Researcher: The target is a VTC domain-containing protein from Lachnospiraceae.

Target sequence: MEYRVEEKYVCTEGELLILTGRLSPLMQEDAHHGEERRYQIRSLYFDDYENSCFAETMDGVNDRKKFRIRIYGGCADKISLEVKYKRNGMTRKDSCMLTEEQCRAIMAGKIPAYKKDAPKVLRMLYLSMQTMLLRPVVIVQYERTAFVNKAGNVRITFDRNISASADIRRFLDPKVRVLPVMEKGKHILEVKYDEVLPAYIAQALETGRLQQTPYSKYRECRIAAEAYNTGGIL

Starting minibinder sequence: GAFQNYNLAFRAFKRVYYRVGKAKKISKELAEEHIAAYEEAMKKHKELMKADSGLPPLGLEDAREVLKEEYEEGLEIIAEKPKN

In silico complex, binder last:
Amino acid sequence: MEYRVEEKYVCTEGELLILTGRLSPLMQEDAHHGEERRYQIRSLYFDDYENSCFAETMDGVNDRKKFRIRIYGGCADKISLEVKYKRNGMTRKDSCMLTEEQCRAIMAGKIPAYKKDAPKVLRMLYLSMQTMLLRPVVIVQYERTAFVNKAGNVRITFDRNISASADIRRFLDPKVRVLPVMEKGKHILEVKYDEVLPAYIAQALETGRLQQTPYSKYRECRIAAEAYNTGGIL
Amino acid sequence: GAFQNYNLAFRAFKRVYYRVGKAKKISKELAEEHIAAYEEAMKKHKELMKADSGLPPLGLEDAREVLKEEYEEGLEIIAEKPKN
């Protein structure tokens, strides 16, 4: 697995419209957009009994594993278990597919009989559930538009309407109620690349108003979900 | 029991590993704690492997691999970060 550069910026809707016009002729849109150019991403984040990931994220420290389960379009057709690693501003991701039955069991805190041939990411999740009491803690949901470029292995995403729910038991429910996390009209631009961002892409991103941020969707959604004081496994 | 002793040692190692990741500078004491916590967790793992065959669903080989991987990663971090 290879680490990548990841940079984040707070953007307005107007800035994202400008960027769409600049990037569309330079980059390929991700086919997962469908006809509407955006798709919903919903993630269920985990933390251990000491809330180590939350505490570490609040302190700005590196070198933490974050487990999450992700679905797309509000449905369980594709359920991805992911672990994200961060070190020195670089990120790496490992993943495996889950069945709906596996996802529901994990959400209920059930650990199945050990199988050595199961995917490593899944075995690591079960190990953490057993030894560190890893459990789901927050739902993070947003609408993504993605651009890709082969040169530099660049991925640029617009993550709009970032929202949270503490009602983790409804993760697979298409009607789960989520509440906004960011100020109205504010969104996150993410830029990921291997080593060097091509100059023509870097120039396209120069709007004059982008503010780089250490924004963490997990951190901000965890804070917001607790402030809304909704019931849940928390 | 042997499983509880192992689990306590595993958690203690994870706490030191997290402290190594959090620290801006690595003291000699913290570096020595990392080594000692790993050695204690591996000792308890070895004792658990010798215990009664009534093992929990936890994969003991996977647990050993995690300890080793995180120990080695911690040593790399210790080598990379400034000293107190």

Modeller: All structures and binding outcomes here are computed predictions, and none is an experimental measurement.

Researcher: Is the binder edit pair R15→F/E61→L likely to harm binding?

Modeller: Yes, it is predicted to be harmful, so the starting sequence remains the working design. Binder R15, on helix 1, hydrogen-bonds to target Y49 and forms a salt bridge with target E50, while binder E61, on helix 3, pairs with target K116. Hydrophobic replacements cannot make those bonds, but the mutant has no reliable modelled placement, and neither edit can be blamed alone.

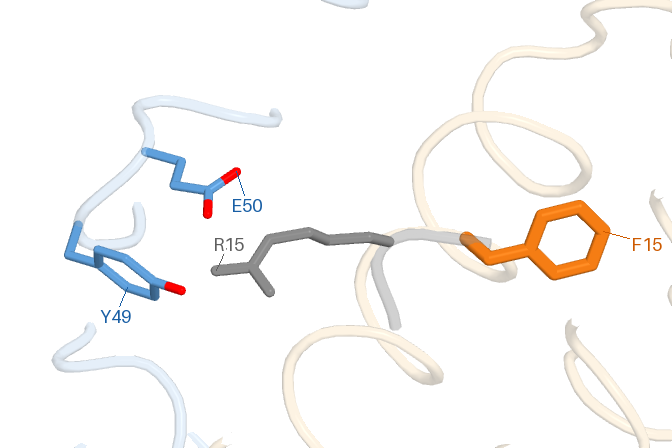
R15→F, laid onto the earlier design's pose, with the old side chain gray, the new one orange, and target Y49 and E50 blue. These views use one predicted model apiece and draw its polar contacts as dashes; the text goes by what most predictions agree on, which may be fewer bonds.

Researcher: True or false: G59→F makes this a weaker binder.

Modeller: False, it is predicted to bind far more strongly, and this mutant becomes the working design. The glycine on helix 3 only grazes target Y114, whereas phenylalanine rests against target Y114, L127 and Q130, probably filling a largely hydrophobic hollow. Elsewhere, binder F3 reaches target Q130 and T131, and binder Y18 gains a hydrogen bond to target D59. Some contacts disappear, including the salt bridge from binder E69 to target K120.

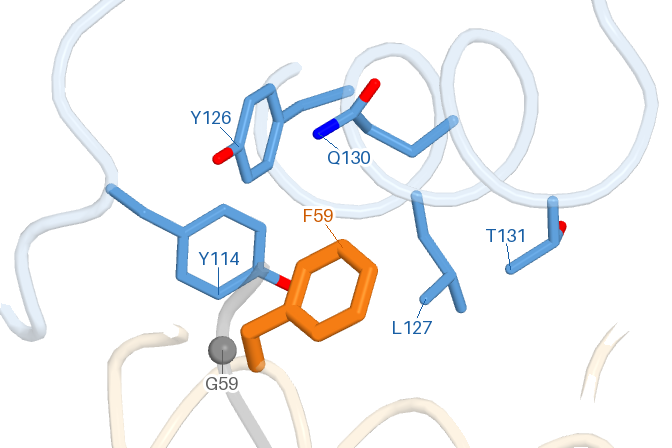
G59→F beside target Y114, Y126, L127, Q130 and T131.

Researcher: In which direction does R19→K/K68→E shift affinity?

Modeller: Neither; predicted affinity is about unchanged, and the edits are not kept. Neither position holds a steady contact with the target, before or after. A salt bridge appears between binder E73 and target R64, without evident benefit.

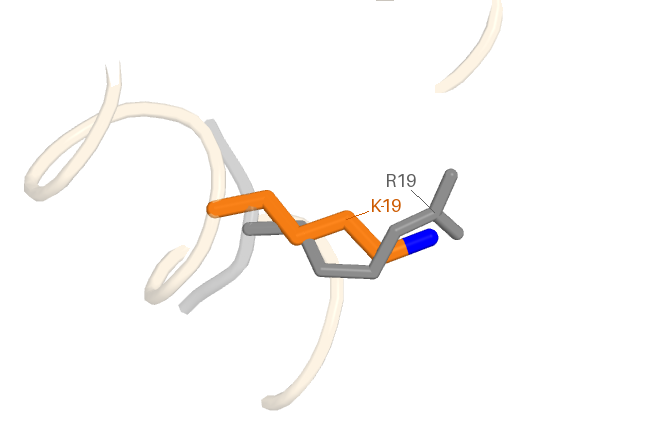
R19→K, with no target residue near enough to draw.

Researcher: Imagine the working design with only N7→K. How does its affinity compare?

Modeller: It is predicted to be comparable, so N7 stays. Both side chains lie against target T131 from helix 1, suggesting that this contact tolerates extra length and a positive charge. Binder F3 loses touch with target Q130 at little apparent cost.

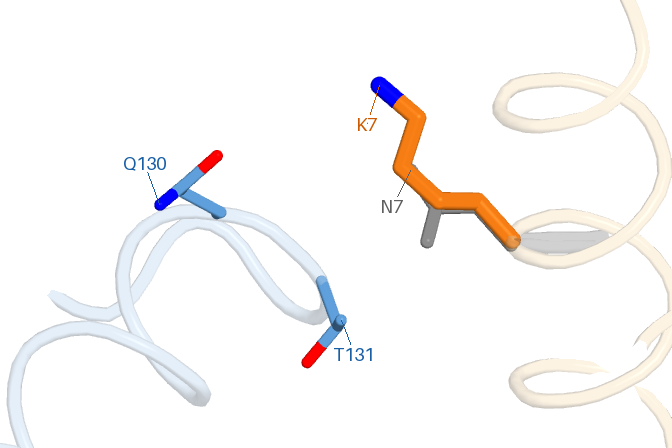
N7→K beside target Q130 and T131.

Researcher: Is F59→D likely to hurt binding?

Modeller: Yes, predicted binding is far weaker, and F59 stays. Aspartate only brushes target Y114 and L127 and no longer reaches Q130. A short, charged side chain probably covers this surface poorly and is costly to pull out of water. The contact of binder F3 with target T131 also goes, as does the hydrogen bond from binder Y18.

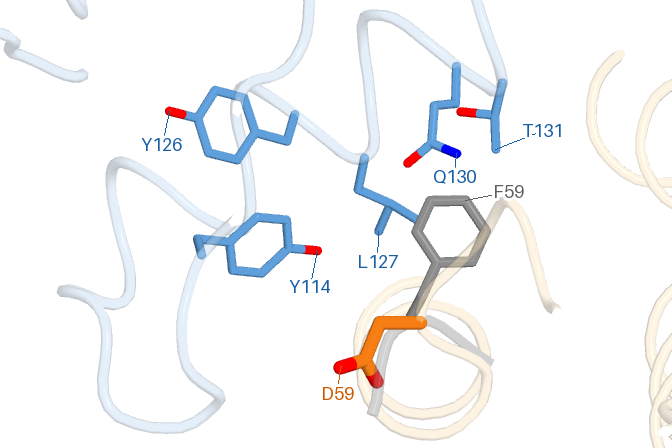
F59→D beside target Y114, Y126, L127, Q130 and T131.

Researcher: True or false: R11→W weakens binding.

Modeller: True, the mutant is predicted to be weaker and is set aside. On helix 1, tryptophan keeps arginine's hydrogen bond to the target T131 backbone and its contact with target M132, but trades target Y49 for D48 and E50. Its bulky ring may disturb its neighbours, since binder F10 leaves target T131 and binder R15 loses its hydrogen bond to target Y49.

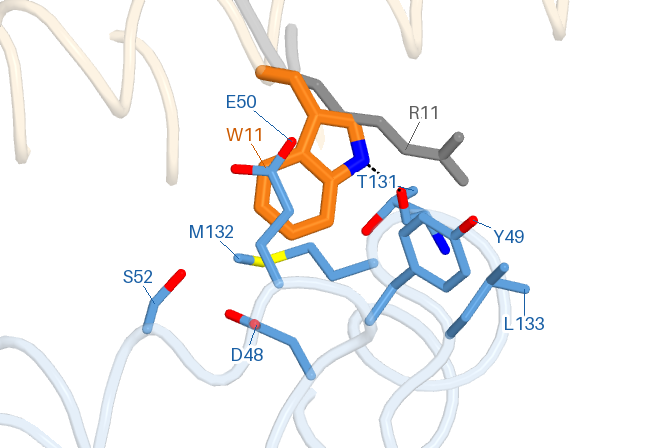
R11→W beside target D48, Y49, E50, T131 and M132.

Researcher: Which way does Y17→H move affinity?

Modeller: Neither way in the prediction, so Y17 stays. The tyrosine merely skims target D63, and histidine makes no lasting contact, so there seems little to lose.

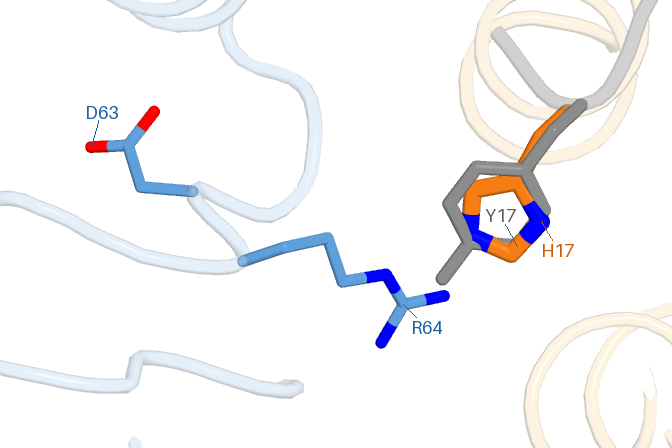
Y17→H beside target D63 and R64.

Researcher: Suppose a mutant differs only by A36→K. How does it compare?

Modeller: Its computed affinity is roughly the same, and the edit is dropped. The position sits on helix 2, where neither alanine nor lysine engages the target.

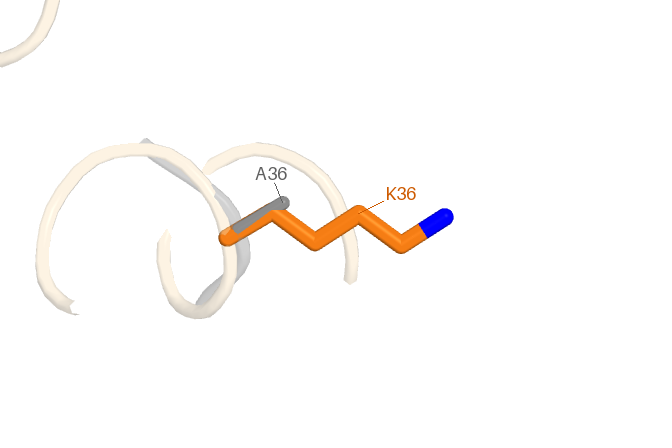
A36→K, with no target residue within drawing range.

Researcher: Is F3→P/D62→A likely to be harmful?

Modeller: Yes, the predicted loss is large, and neither edit is kept. Binder F3, on helix 1, lies against target Q130 and T131. Binder D62, on helix 3, hydrogen-bonds to target Y114, forms a salt bridge with target R123 and touches target M124. Alanine cannot make those polar bonds, and proline removes the aromatic ring. The mutant cannot be placed with confidence, however, and each edit's share is unknown.

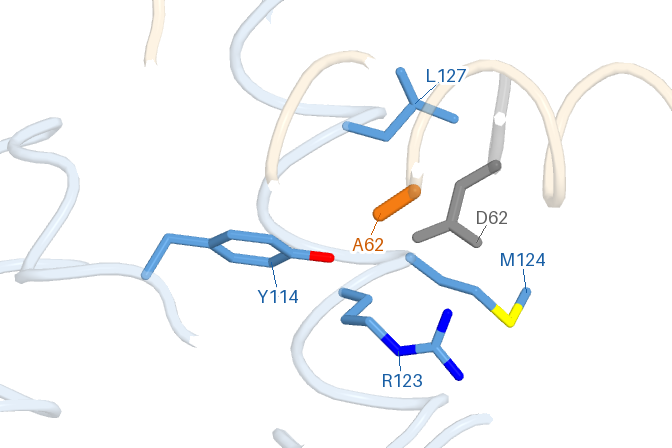
D62→A beside target Y114, R123, M124 and L127.

Researcher: True or false: D62→I gives a weaker binder.

Modeller: True, it is modelled as far weaker, so D62 stays. Isoleucine still touches target Y114 and R123, but the hydrogen bond and salt bridge are gone, and binder F3, Y18 and L58 lose contacts too. This single edit suggests that hydrophobic contact cannot replace the carboxylate here.

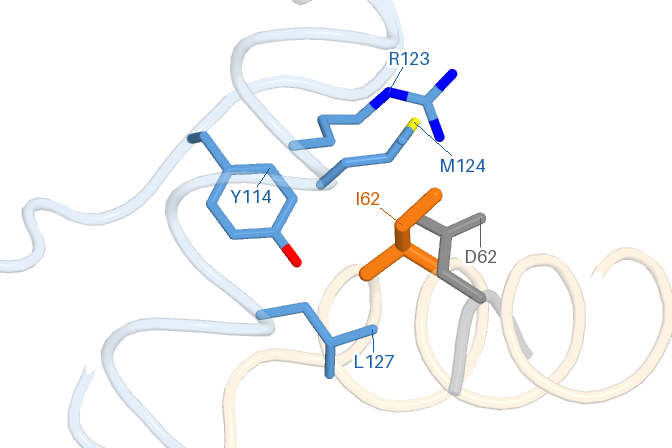
D62→I beside target Y114, R123, M124 and L127.

Researcher: Predict the direction in which N7→K/M42→L shifts affinity.

Modeller: Neither direction; expected affinity is about the same, and the working design stands. Lysine again preserves the contact with target T131, while binder position 42, on helix 2, has no steady target partner with either side chain.

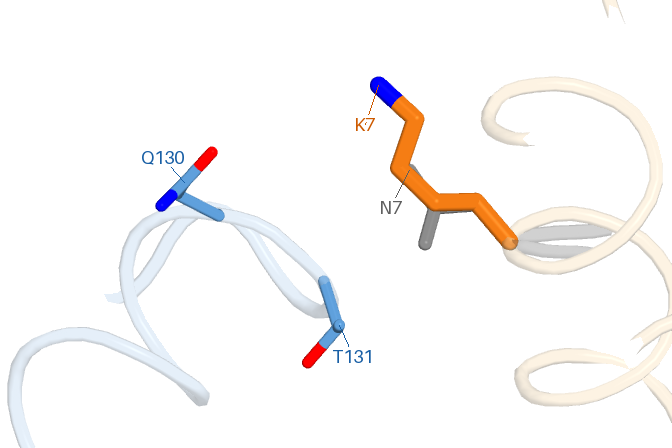
N7→K beside target Q130 and T131.

Researcher: Picture the working design with Y18→M/F59→N. How does its affinity compare?

Modeller: It is predicted to be much lower, and both edits are discarded. Binder Y18 leans on target E56 and hydrogen-bonds to target D59, while binder F59 covers target Y114, L127 and Q130. Methionine lacks the hydroxyl, and asparagine is small and polar. The result fits the loss with F59→D, but there is no dependable bound structure, and either edit could contribute.

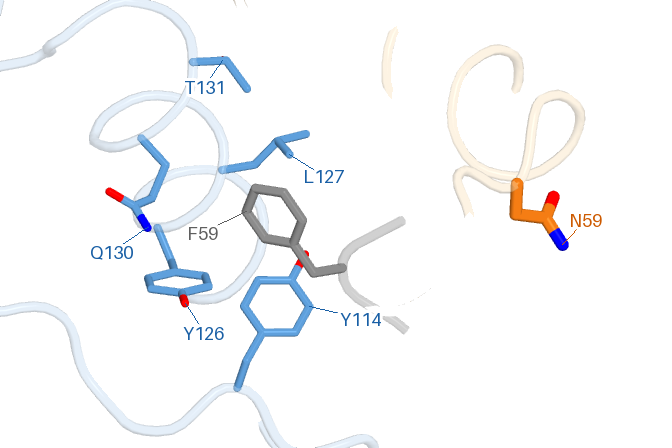
F59→N, laid onto the earlier design's pose, beside target Y114, L127 and Q130.

Researcher: Is K22→R/I77→L likely to damage binding?

Modeller: No, it is predicted to be neutral and is not adopted. Arginine, on helix 1, preserves lysine's salt bridge to target D59, so either positive side chain seems to serve. It also touches target E56 and V61, while binder Y18 loses its hydrogen bond. On helix 3, position 77 only swaps a faint contact with target D63 for one with target R64.

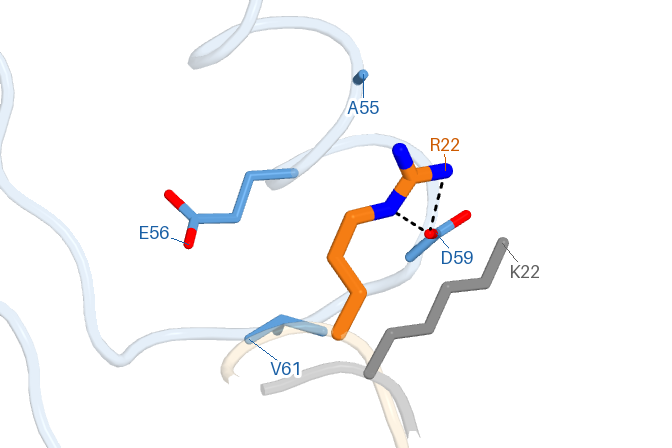
K22→R beside target A55, E56, D59 and V61.

Researcher: True or false: G21→K/E73→R weakens the binder.

Modeller: False, predicted binding is stronger, and both edits join the working design. Neither old residue has a steady target contact. On helix 1, binder K21 now forms a salt bridge with target E56, lies along target V61 and D63, and hydrogen-bonds to the D63 backbone. On helix 3, binder R73 pairs with target D63.

Matching this acidic patch probably outweighs two costs: R73 sits against the likewise positive target R87, and binder E76 loses its salt bridge to that residue. The gain cannot be assigned to either edit alone.

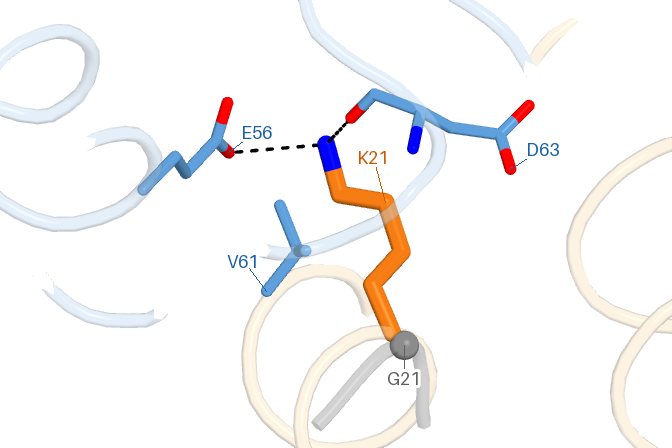
G21→K beside target E56, V61 and D63.

Researcher: Which way does R11→A/I77→L shift affinity?

Modeller: Neither way appreciably, by prediction, so the working design is unchanged. Alanine gives up the hydrogen bond to the target T131 backbone and only grazes target Y49 and M132. Binder position 77 stays marginal beside target D63. R11 thus looks dispensable here, which suggests that tryptophan's earlier penalty comes from its bulk.

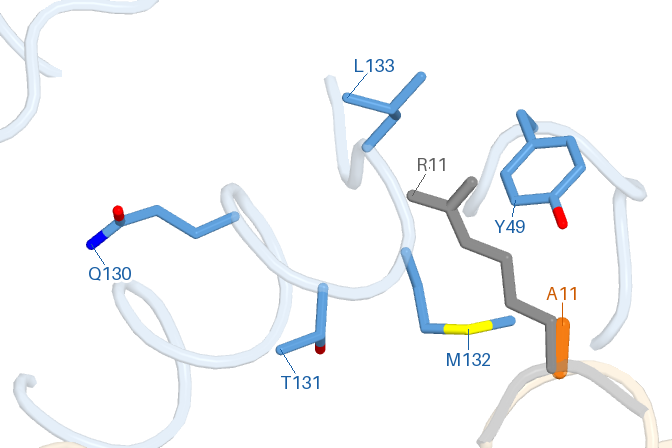
R11→A beside target Y49, T131 and M132.

Researcher: Imagine R15→E as the only difference. How does affinity compare?

Modeller: Modelled affinity is comparable, and R15 stays. Glutamate loses both the hydrogen bond to target Y49 and the salt bridge to target E50, so the contacts do not explain this tolerance. Nor does it pin the R15→F/E61→L loss on E61→L, because both the replacement and the working design differ.

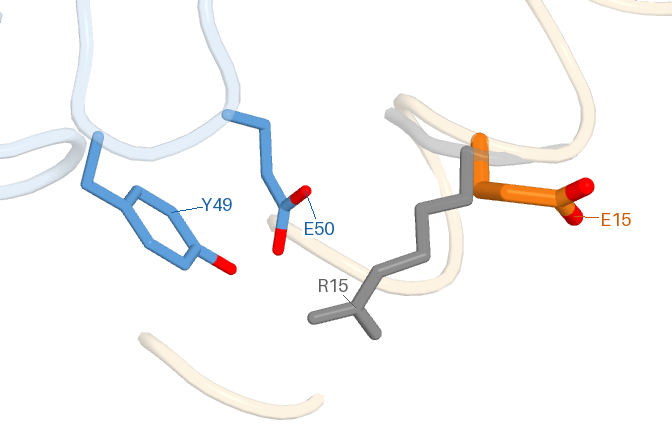
R15→E beside target Y49 and E50.

Researcher: Is L58→I/F59→L likely to harm binding?

Modeller: No, it is expected to be neutral, and it is not carried forward. Binder I58 keeps target Y114 and K116 but loses R123. Binder L59 keeps target Y114 and L127 but loses Q130, and binder A63 now meets target L127. Leucine apparently supplies enough hydrophobic cover at position 59, at least alongside I58.

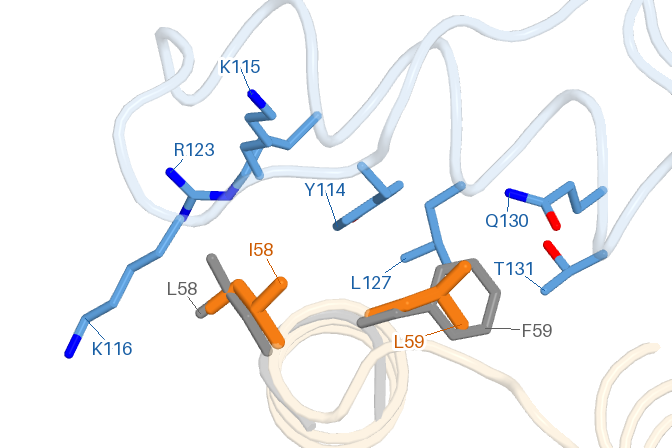
L58→I/F59→L beside target Y114, K116, R123, L127 and Q130.

Researcher: True or false: R11→M/R73→H makes a weaker binder.

Modeller: True, it is predicted to be weaker, and the edits are left out. Methionine touches target E50 in place of Y49, M132 and the T131 backbone. Histidine touches target D63 and hydrogen-bonds to target R87, but lacks the salt bridge to D63. Since alanine is tolerated at binder position 11, the lost charge at 73 is a plausible cause, though R11→W shows that a replacement at 11 can also hurt.

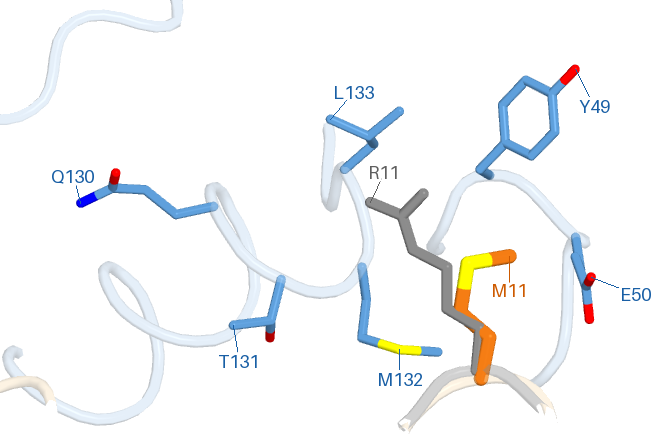
R11→M beside target Y49, E50, T131 and M132.

Researcher: Which design is best overall?

Modeller: The one carrying G21→K/G59→F/E73→R, which has a confidently modelled interface and is predicted to bind far better than the start.

Its sequence: GAFQNYNLAFRAFKRVYYRVKKAKKISKELAEEHIAAYEEAMKKHKELMKADSGLPPLFLEDAREVLKEEYERGLEIIAEKPKN

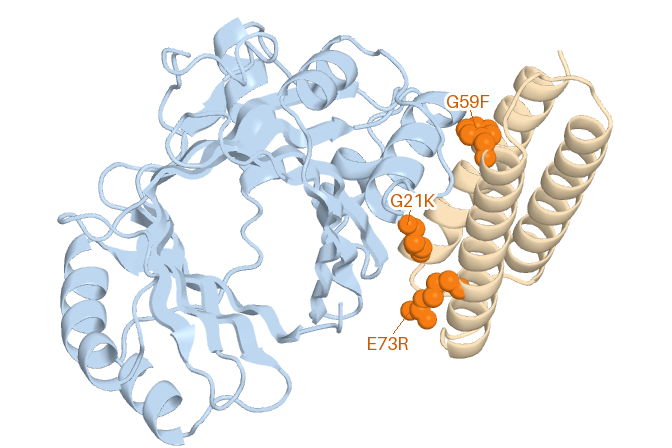
The whole final complex, with the target pale blue, the binder pale orange, and the side chains from G21→K/G59→F/E73→R as orange spheres.

Researcher: What does this target want from a binder?

Modeller: The predictions favor two anchors on binder helix 3. Position 59 needs a sizeable hydrophobic side chain, phenylalanine or apparently leucine, against target Y114 and L127. Position 62 does best with aspartate, bonding to target Y114 and R123.

They also favor positive side chains facing the target's acidic E56, D59 and D63: binder K21 and R73 together, with lysine or arginine at 22. Binder F3 and Y18 add contacts, although their individual worth is untested. Binder positions 7, 17, 19, 36, 42, 68 and 77 tolerate the edits tried, without gain.

The predictions argue against glycine or a small polar residue at 59, removing the carboxylate at 62, and tryptophan at 11. Less certainly, they discourage giving up the positive charge at 73, or making 15 and 61 hydrophobic together.